# Designing a minibinder against a chagasin family inhibitor

The binder covered a surface built largely from loops and short helical turns, with exposed nonpolar side chains beside a strip of charged strand residues. This surface belonged to the chagasin family peptidase inhibitor I42 from Calidithermus. All structures and binding outcomes here were predicted by computation, and none was measured in an assay.

Target sequence: MSKVLTDADHDREVELRPGEELELRLKENPTTGYRWSLEAPDPALLQLLEDDFALAPGGAIGAGGERIFRFRAQAPGQLTLRLRHWQAWSGESSVERHFRLHLRVA

Starting binder sequence: PSAAELMEEIKAIIARLAEMVEEMKRLGRVDEREAEALLAKLKADGEELRRMGLAPPDFLQYVREAYKEIKHSYDLYLASR

Computed backbone of the complex, before any changes:
């Protein structure tokens, strides 16, 4: 049981059942230094399973890839999943985008 | 060099390699000796920084992922030239 969401799903309301997995794929070019950082969710509600970068299959020179987050819903509840695209070593002023999902586990 | 000095050096290497990836795209050619030397240096400097244990984990991940993307782009360029 898995849902796959992308950059296009920003601010969406998403329903999950306990044990259901969520995969989030966000575009990222790591040579810029800008990376997606996750604000850690309450692990009693949502467990982070994976946080990794994947090159685009068959991608062109310099195409970058996707940052892949995978989660498992643990228990009923509601939360807002939040991420920011920034250069962490440059601080808060470098945040260029936010991403969020409104999750309901039932 | 200090961890801070090494981090600055690594960022400069990545910036130069990113320019070379653009040259590969735009011109279909690049200074291959320079690209290979910078990739080797990036790998070595990244390992040295990791071994020092003083760099932020986010920075170490940035270096690893940038190397992966640049190396992949260079391998595609070599296969196509």
């Amino acid at each position: 049981m898995s849902k796959v969401l992308t950059d296009a799903d920003h601010d969406r309301e998403v329903e999950l059942r306990p044990g259901e997995e969520l995969e989030l794929r966000l575009k990222e070019n790591p040579t810029t230094g800008y990376r997606w950082s996750l604000e850690a969710p309450d692990p009693a509600l949502l467990q982070l399973l994976e946080d990794d970068f994947a090159l685009a299959p068959g991608g062109a020179i310099g195409a970058g890839g996707e940052r892949i987050f995978r989660f498992r819903a643990q228990a009923p509840g509601q939360l807002t999943l939040r991420l920011r695209h920034w250069q962490a070593w440059s601080g808060e002023s470098s945040v260029e985008r936010h991403f969020r999902l409104h999750l309901r586990v039932a | 060099p200090s961890a801070a000095e090494l981090m600055e050096e690594i960022k400069a290497i990545i910036a130069r390699l990113a320019e070379m990836v653009e040259e590969m795209k735009r011109l279909g050619r690049v200074d291959e000796r320079e690209a290979e030397a910078l990739l080797a240096k990036l790998k070595a400097d990244g390992e040295e920084l990791r071994r020092m244990g003083l760099a932020p984990p986010d920075f170490l991940q940035y270096v690893r992922e940038a190397y992966k993307e640049i190396k992949h782009s260079y391998d595609l360029y070599l296969a196509s030239r």

Helix 3 of the 81-residue binder ran from the target's A88 and W89, past R35, P30 and T31, to the loop spanning L55 to G64. Helix 1 added contacts with target T31 and I61. Each round edited the best design so far, called the template.

## Helix 3 along the target surface

Round 1 made the edit E69Y, which was predicted to stabilize the complex. The glutamate had rested against target P30, T31 and L55 and hydrogen-bonded to the G64 backbone. Tyrosine kept those three neighbors and bonded to the G62 backbone instead. An aromatic ring with a polar tip probably suited this mostly nonpolar site better than a charge. Y69 entered the template.

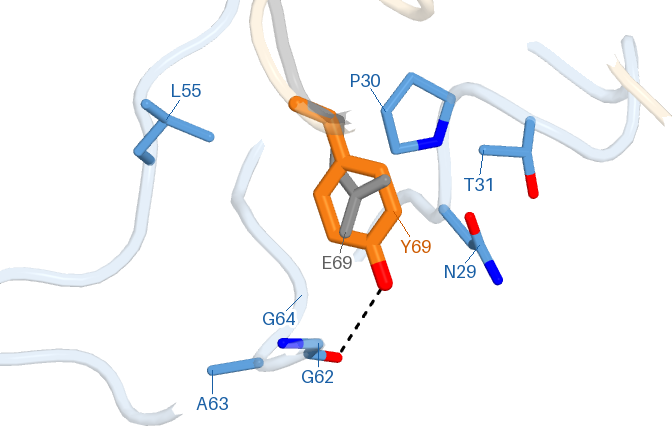
E69Y near target P30, T31, L55 and G62, with the old side chain gray, the new one orange and target residues blue. In every panel, a dashed line is a polar contact in that particular model; the text goes by what most predictions agree on, which may be fewer bonds.

Round 2 combined F59P, K68I and Y69D, giving a far poorer predicted binder. The variant could not be placed reliably, so its contacts were unknown. The edits removed a ring touching target W89, a lysine bonded to the F53 backbone and the new tyrosine. Proline may also have disturbed helix 3.

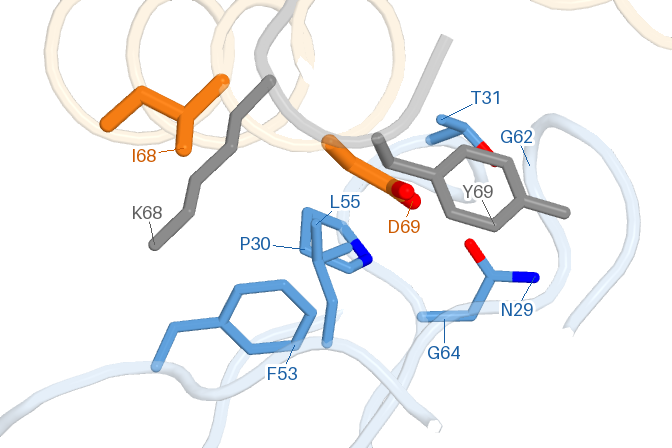
Y69D and K68I near target P30, T31, F53 and L55.

In round 3, D58I was expected to help. Aspartate had formed a salt bridge with target R35, whereas isoleucine lay against R35 and A88 without one. Elsewhere, binder Q61 gained a hydrogen bond to R35, and E65 switched its salt bridge from R35 to R67. Nonpolar contact, or this rearrangement, apparently outweighed the lost charge pair. I58 was carried forward.

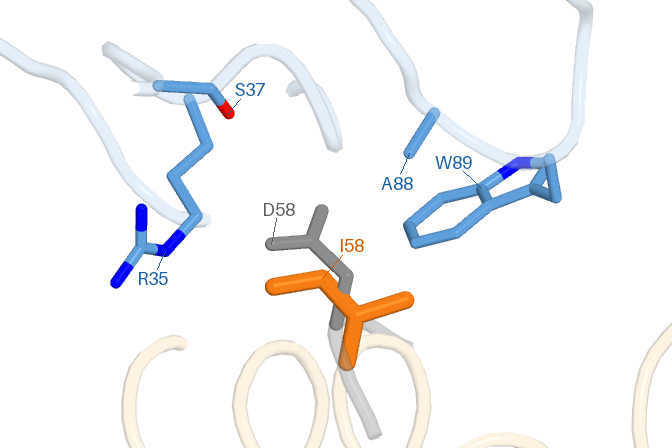
D58I beside target R35, A88 and W89.

## The charged strip

Round 4 tried E65K, which was predicted to destabilize the complex severely. Glutamate had touched target F53 and paired with R67, despite the nearby acids E28 and D52. Lysine lost both contacts and brought a positive charge close to R35. The two arginines seemed to matter more here than the two acids.

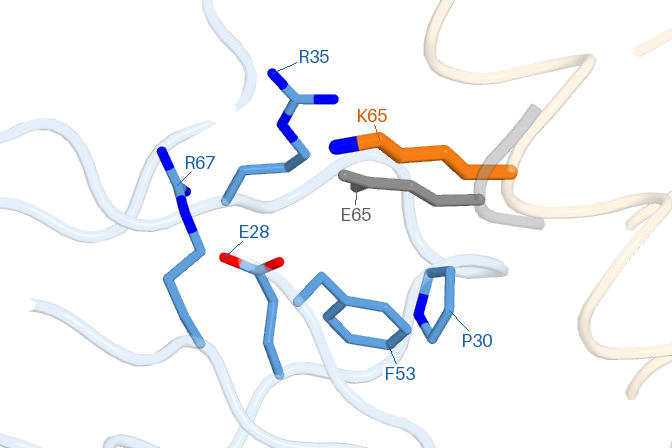
E65K among target E28, R35, F53 and R67.

E65D, in round 5, left predicted binding about the same. The shorter acid retained the R67 salt bridge and the F53 contact, and also touched target P30. Charge therefore appeared more important than length. The template kept E65.

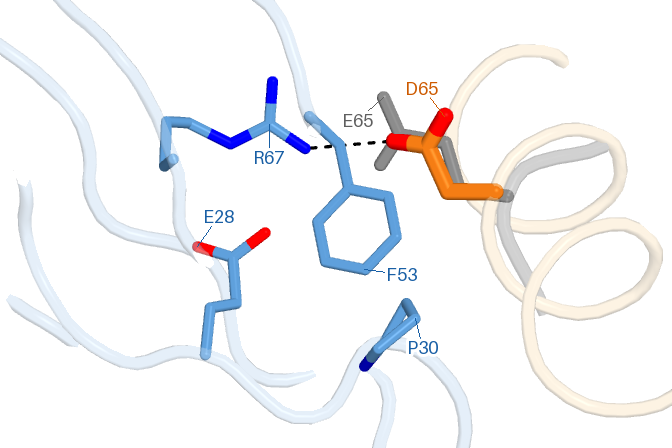
E65D among target E28, P30, F53 and R67.

## Helix 1 and the flanking loops

With I14M, round 6 produced a much poorer predicted binder. Isoleucine had sat against target T31, while methionine only grazed P30 and T31. Binder Y62 and A66 lost their T31 contacts too, suggesting that the branched side chain had supported a whole cluster.

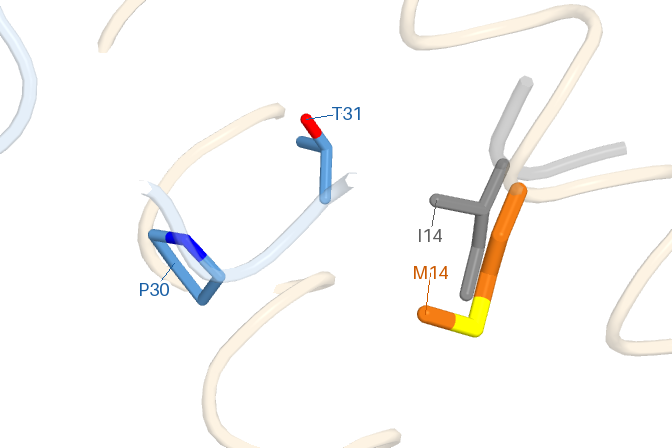
I14M beside target P30 and T31.

Round 7 introduced V21K, F59G and Q61E, together expected to hurt badly. No dependable binding arrangement emerged. In the template, V21 had been at the fringe of target I61 and G62, F59 had touched W89, and Q61 had bonded to R35. Losing the ring or putting flexible glycine in a helix could have contributed, but the effects were inseparable.

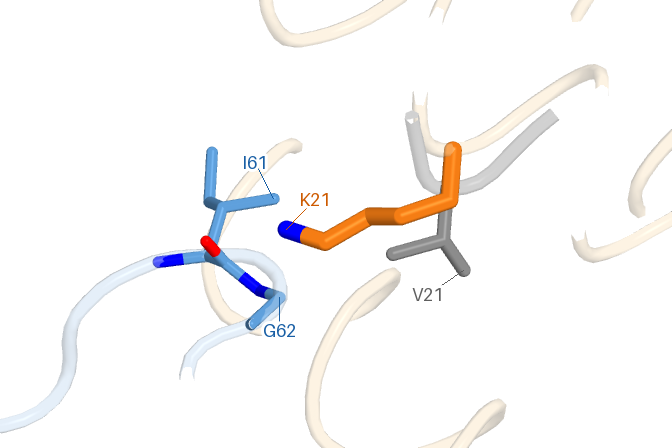
V21K near target I61 and G62, with the variant laid onto the earlier design's pose.

K11F, S73L and L76M, in round 8, were predicted to destabilize the complex greatly. Position 11 stayed marginal, near target W89. Leucine could not replace the serine's hydrogen bond to the G62 backbone, and methionine only brushed G59, A60 and I61, where L76 had nestled. Binder Y69 also lost its G62 bond, so a weaker hold on this loop was a plausible cause.

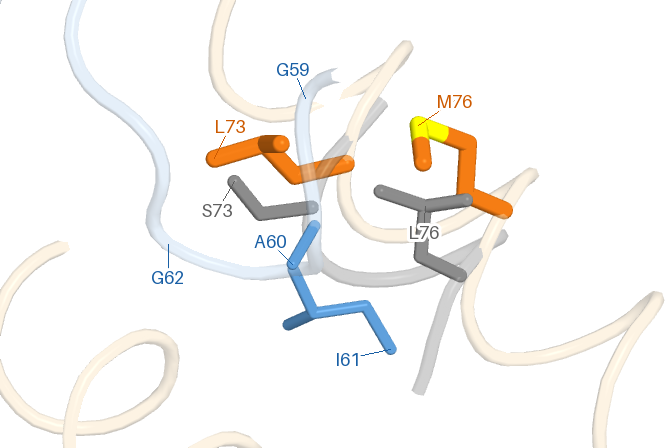
L76M and S73L along target G59, A60, I61 and G62.

## Around target T31

Round 9's A18T was expected to hurt. Both alanine and threonine touched target T31, and the contacts offered no clear explanation. A larger, branched residue may have fitted this helical position less comfortably.

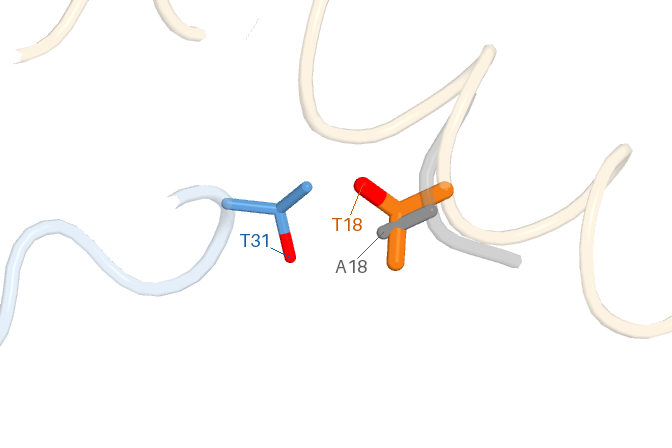
A18T beside target T31.

Round 10 joined A18F, I58F and A66P, and the result was a far poorer predicted binder. Its position on the target was unresolved. Both alanines had touched target T31, and I58 had met R35 and A88. Crowding by the rings or a proline kink in helix 3 might have been responsible.

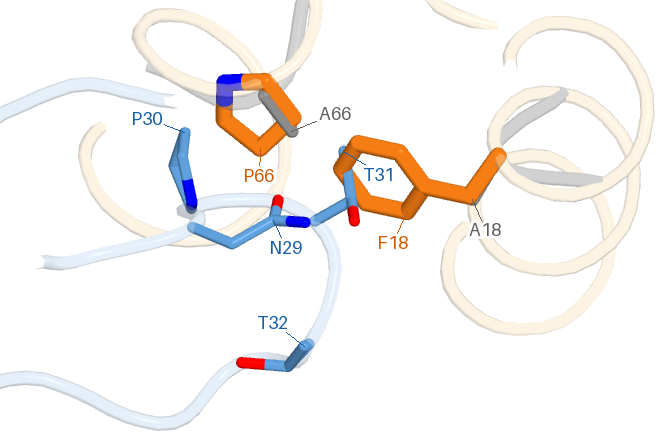
A18F and A66P near target P30 and T31, with the variant laid onto the earlier design's pose.

In round 11, A18D, K43E and I58D were predicted to destabilize the complex. D18 gained a hydrogen bond to target T31, and position 43, in helix 2, had no lasting target contact with either side chain. D58 touched A88 but lost R35. Undoing round 3 probably cost something, although the other edits could have shared the blame.

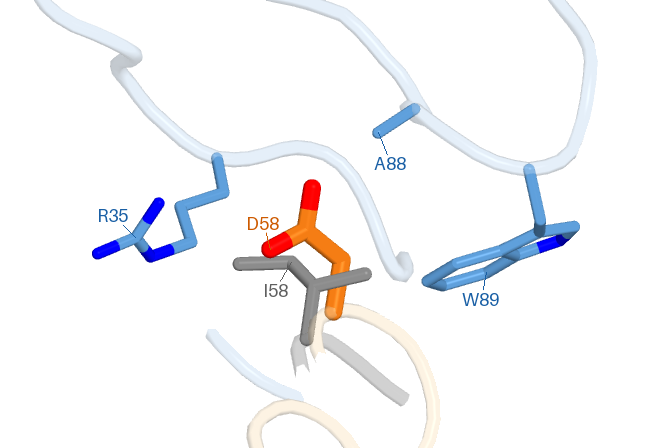
I58D near target R35, A88 and W89.

## Between target T31 and W89

Y62D, in round 12, was expected to hurt greatly. The tyrosine had spanned target P30, T31, G33 and W89. Aspartate kept only W89 and added a salt bridge with R35, which seemed a poor exchange for the broad coverage of a ring.

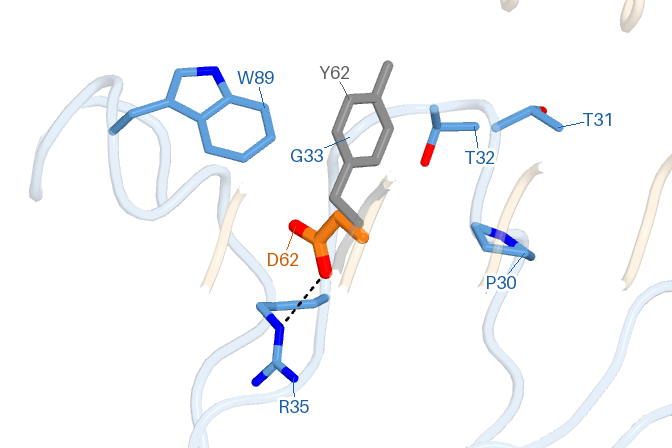
Y62D among target P30, T31, G33, R35 and W89.

Round 13 combined I14V, Y62D and Y69L into a much poorer predicted binder. V14 touched target W89 instead of T31, and D62 again paired with R35. L69 kept nonpolar contacts but lacked the hydroxyl that bonded to G62. Since Y62D alone had been very damaging, the cost of the other two remained uncertain.

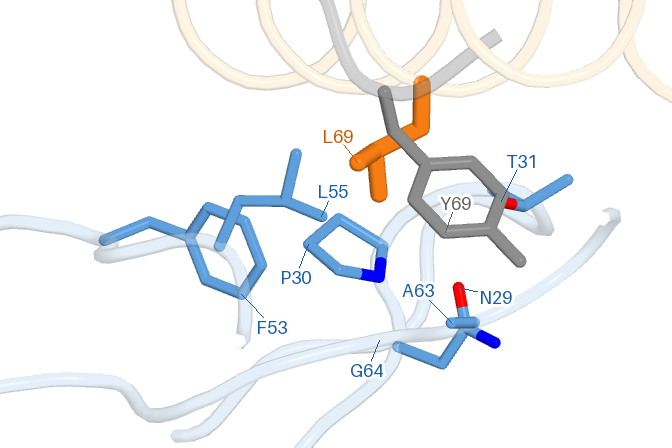
Y69L near target P30, T31, F53 and L55.

## The stretch from target F53 to G62

V21S, F59L and Y77I, in round 14, were predicted to destabilize the complex sharply. The variant had no trustworthy placement. V21 and Y77 had only skimmed target I61, while F59 had rested on W89. All three variants that replaced F59 fared badly, but each carried other edits.

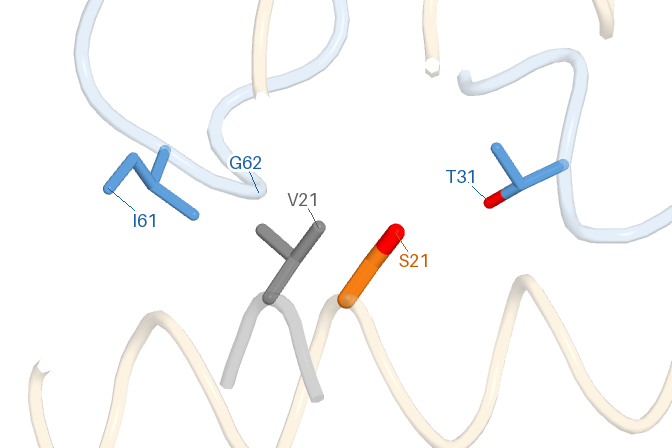
V21S near target T31, I61 and G62, with the variant laid onto the earlier design's pose.

Round 15 brought E65D, K68R and S73N, which were expected to help. D65 preserved the salt bridge with target R67. Arginine traded the lysine's L55 contact for a hydrogen bond to the F53 backbone, and asparagine maintained the bond to G62. E65D alone had been neutral, so the gain presumably involved one or both of the other edits. All three entered the template.

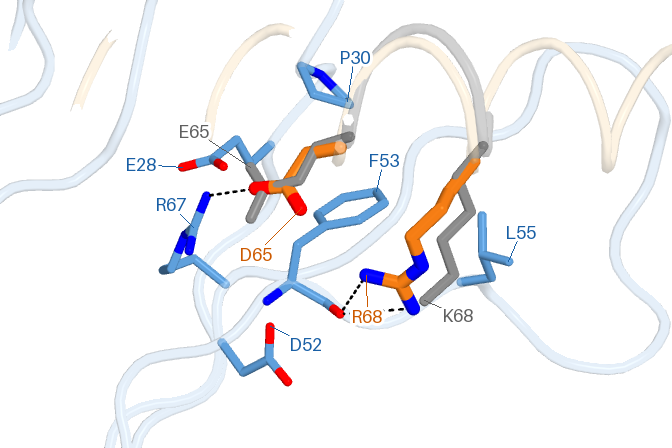
E65D and K68R near target D52, F53, L55 and R67.

Round 16 tested V21F, a poorer predicted binder. Like valine, phenylalanine made only glancing contact with target I61. Binder M24 gained contact with I61, but K25 lost it, and A18 and A66 lost T31. The extra bulk may have shifted the helices.

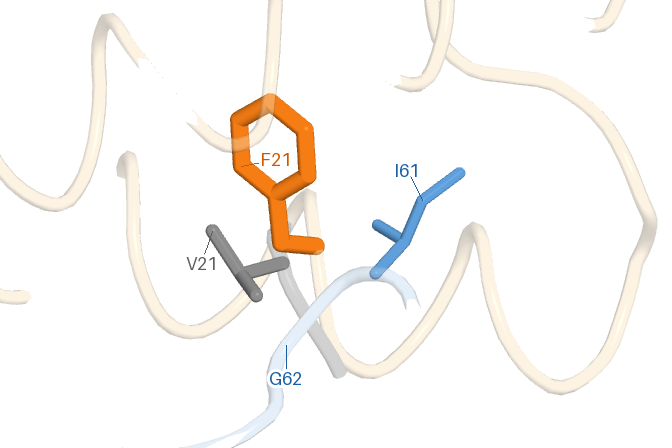
V21F near target I61 and G62.

## What the target wants from a binder

The best design was the round 15 template, carrying D58I, E65D, K68R, E69Y and S73N. It was a far better predicted binder than the start, with a confidently modelled interface.

Final binder sequence: PSAAELMEEIKAIIARLAEMVEEMKRLGRVDEREAEALLAKLKADGEELRRMGLAPPIFLQYVRDAYRYIKHNYDLYLASR

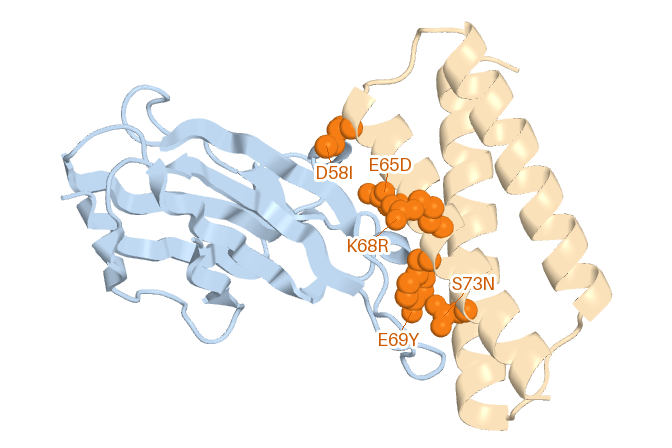
The final complex, with the target pale blue, the binder pale orange and side chains that differ from the start as orange spheres.

The predictions favored a close, largely nonpolar fit around target P30 and T31: tyrosines at binder positions 62 and 69, isoleucine at 14 and a small alanine at 18. They preferred isoleucine to aspartate at 58, beside target R35 and A88, and an acid of either length at 65, facing R67.

The best design also offered hydrogen bonds to the target backbone from R68, Y69 and N73, and paired binder R64 with target D52. Binder F59 on target W89 and L76 on target I61 looked worth keeping, though neither was tested alone.

The predictions argued against lysine at 65, methionine at 14, extra bulk at 18 or 21, and trading the ring at 62 for a salt bridge. Proline or glycine in helix 3 appeared only in combined edits, but those results and general helix chemistry both suggested avoiding them.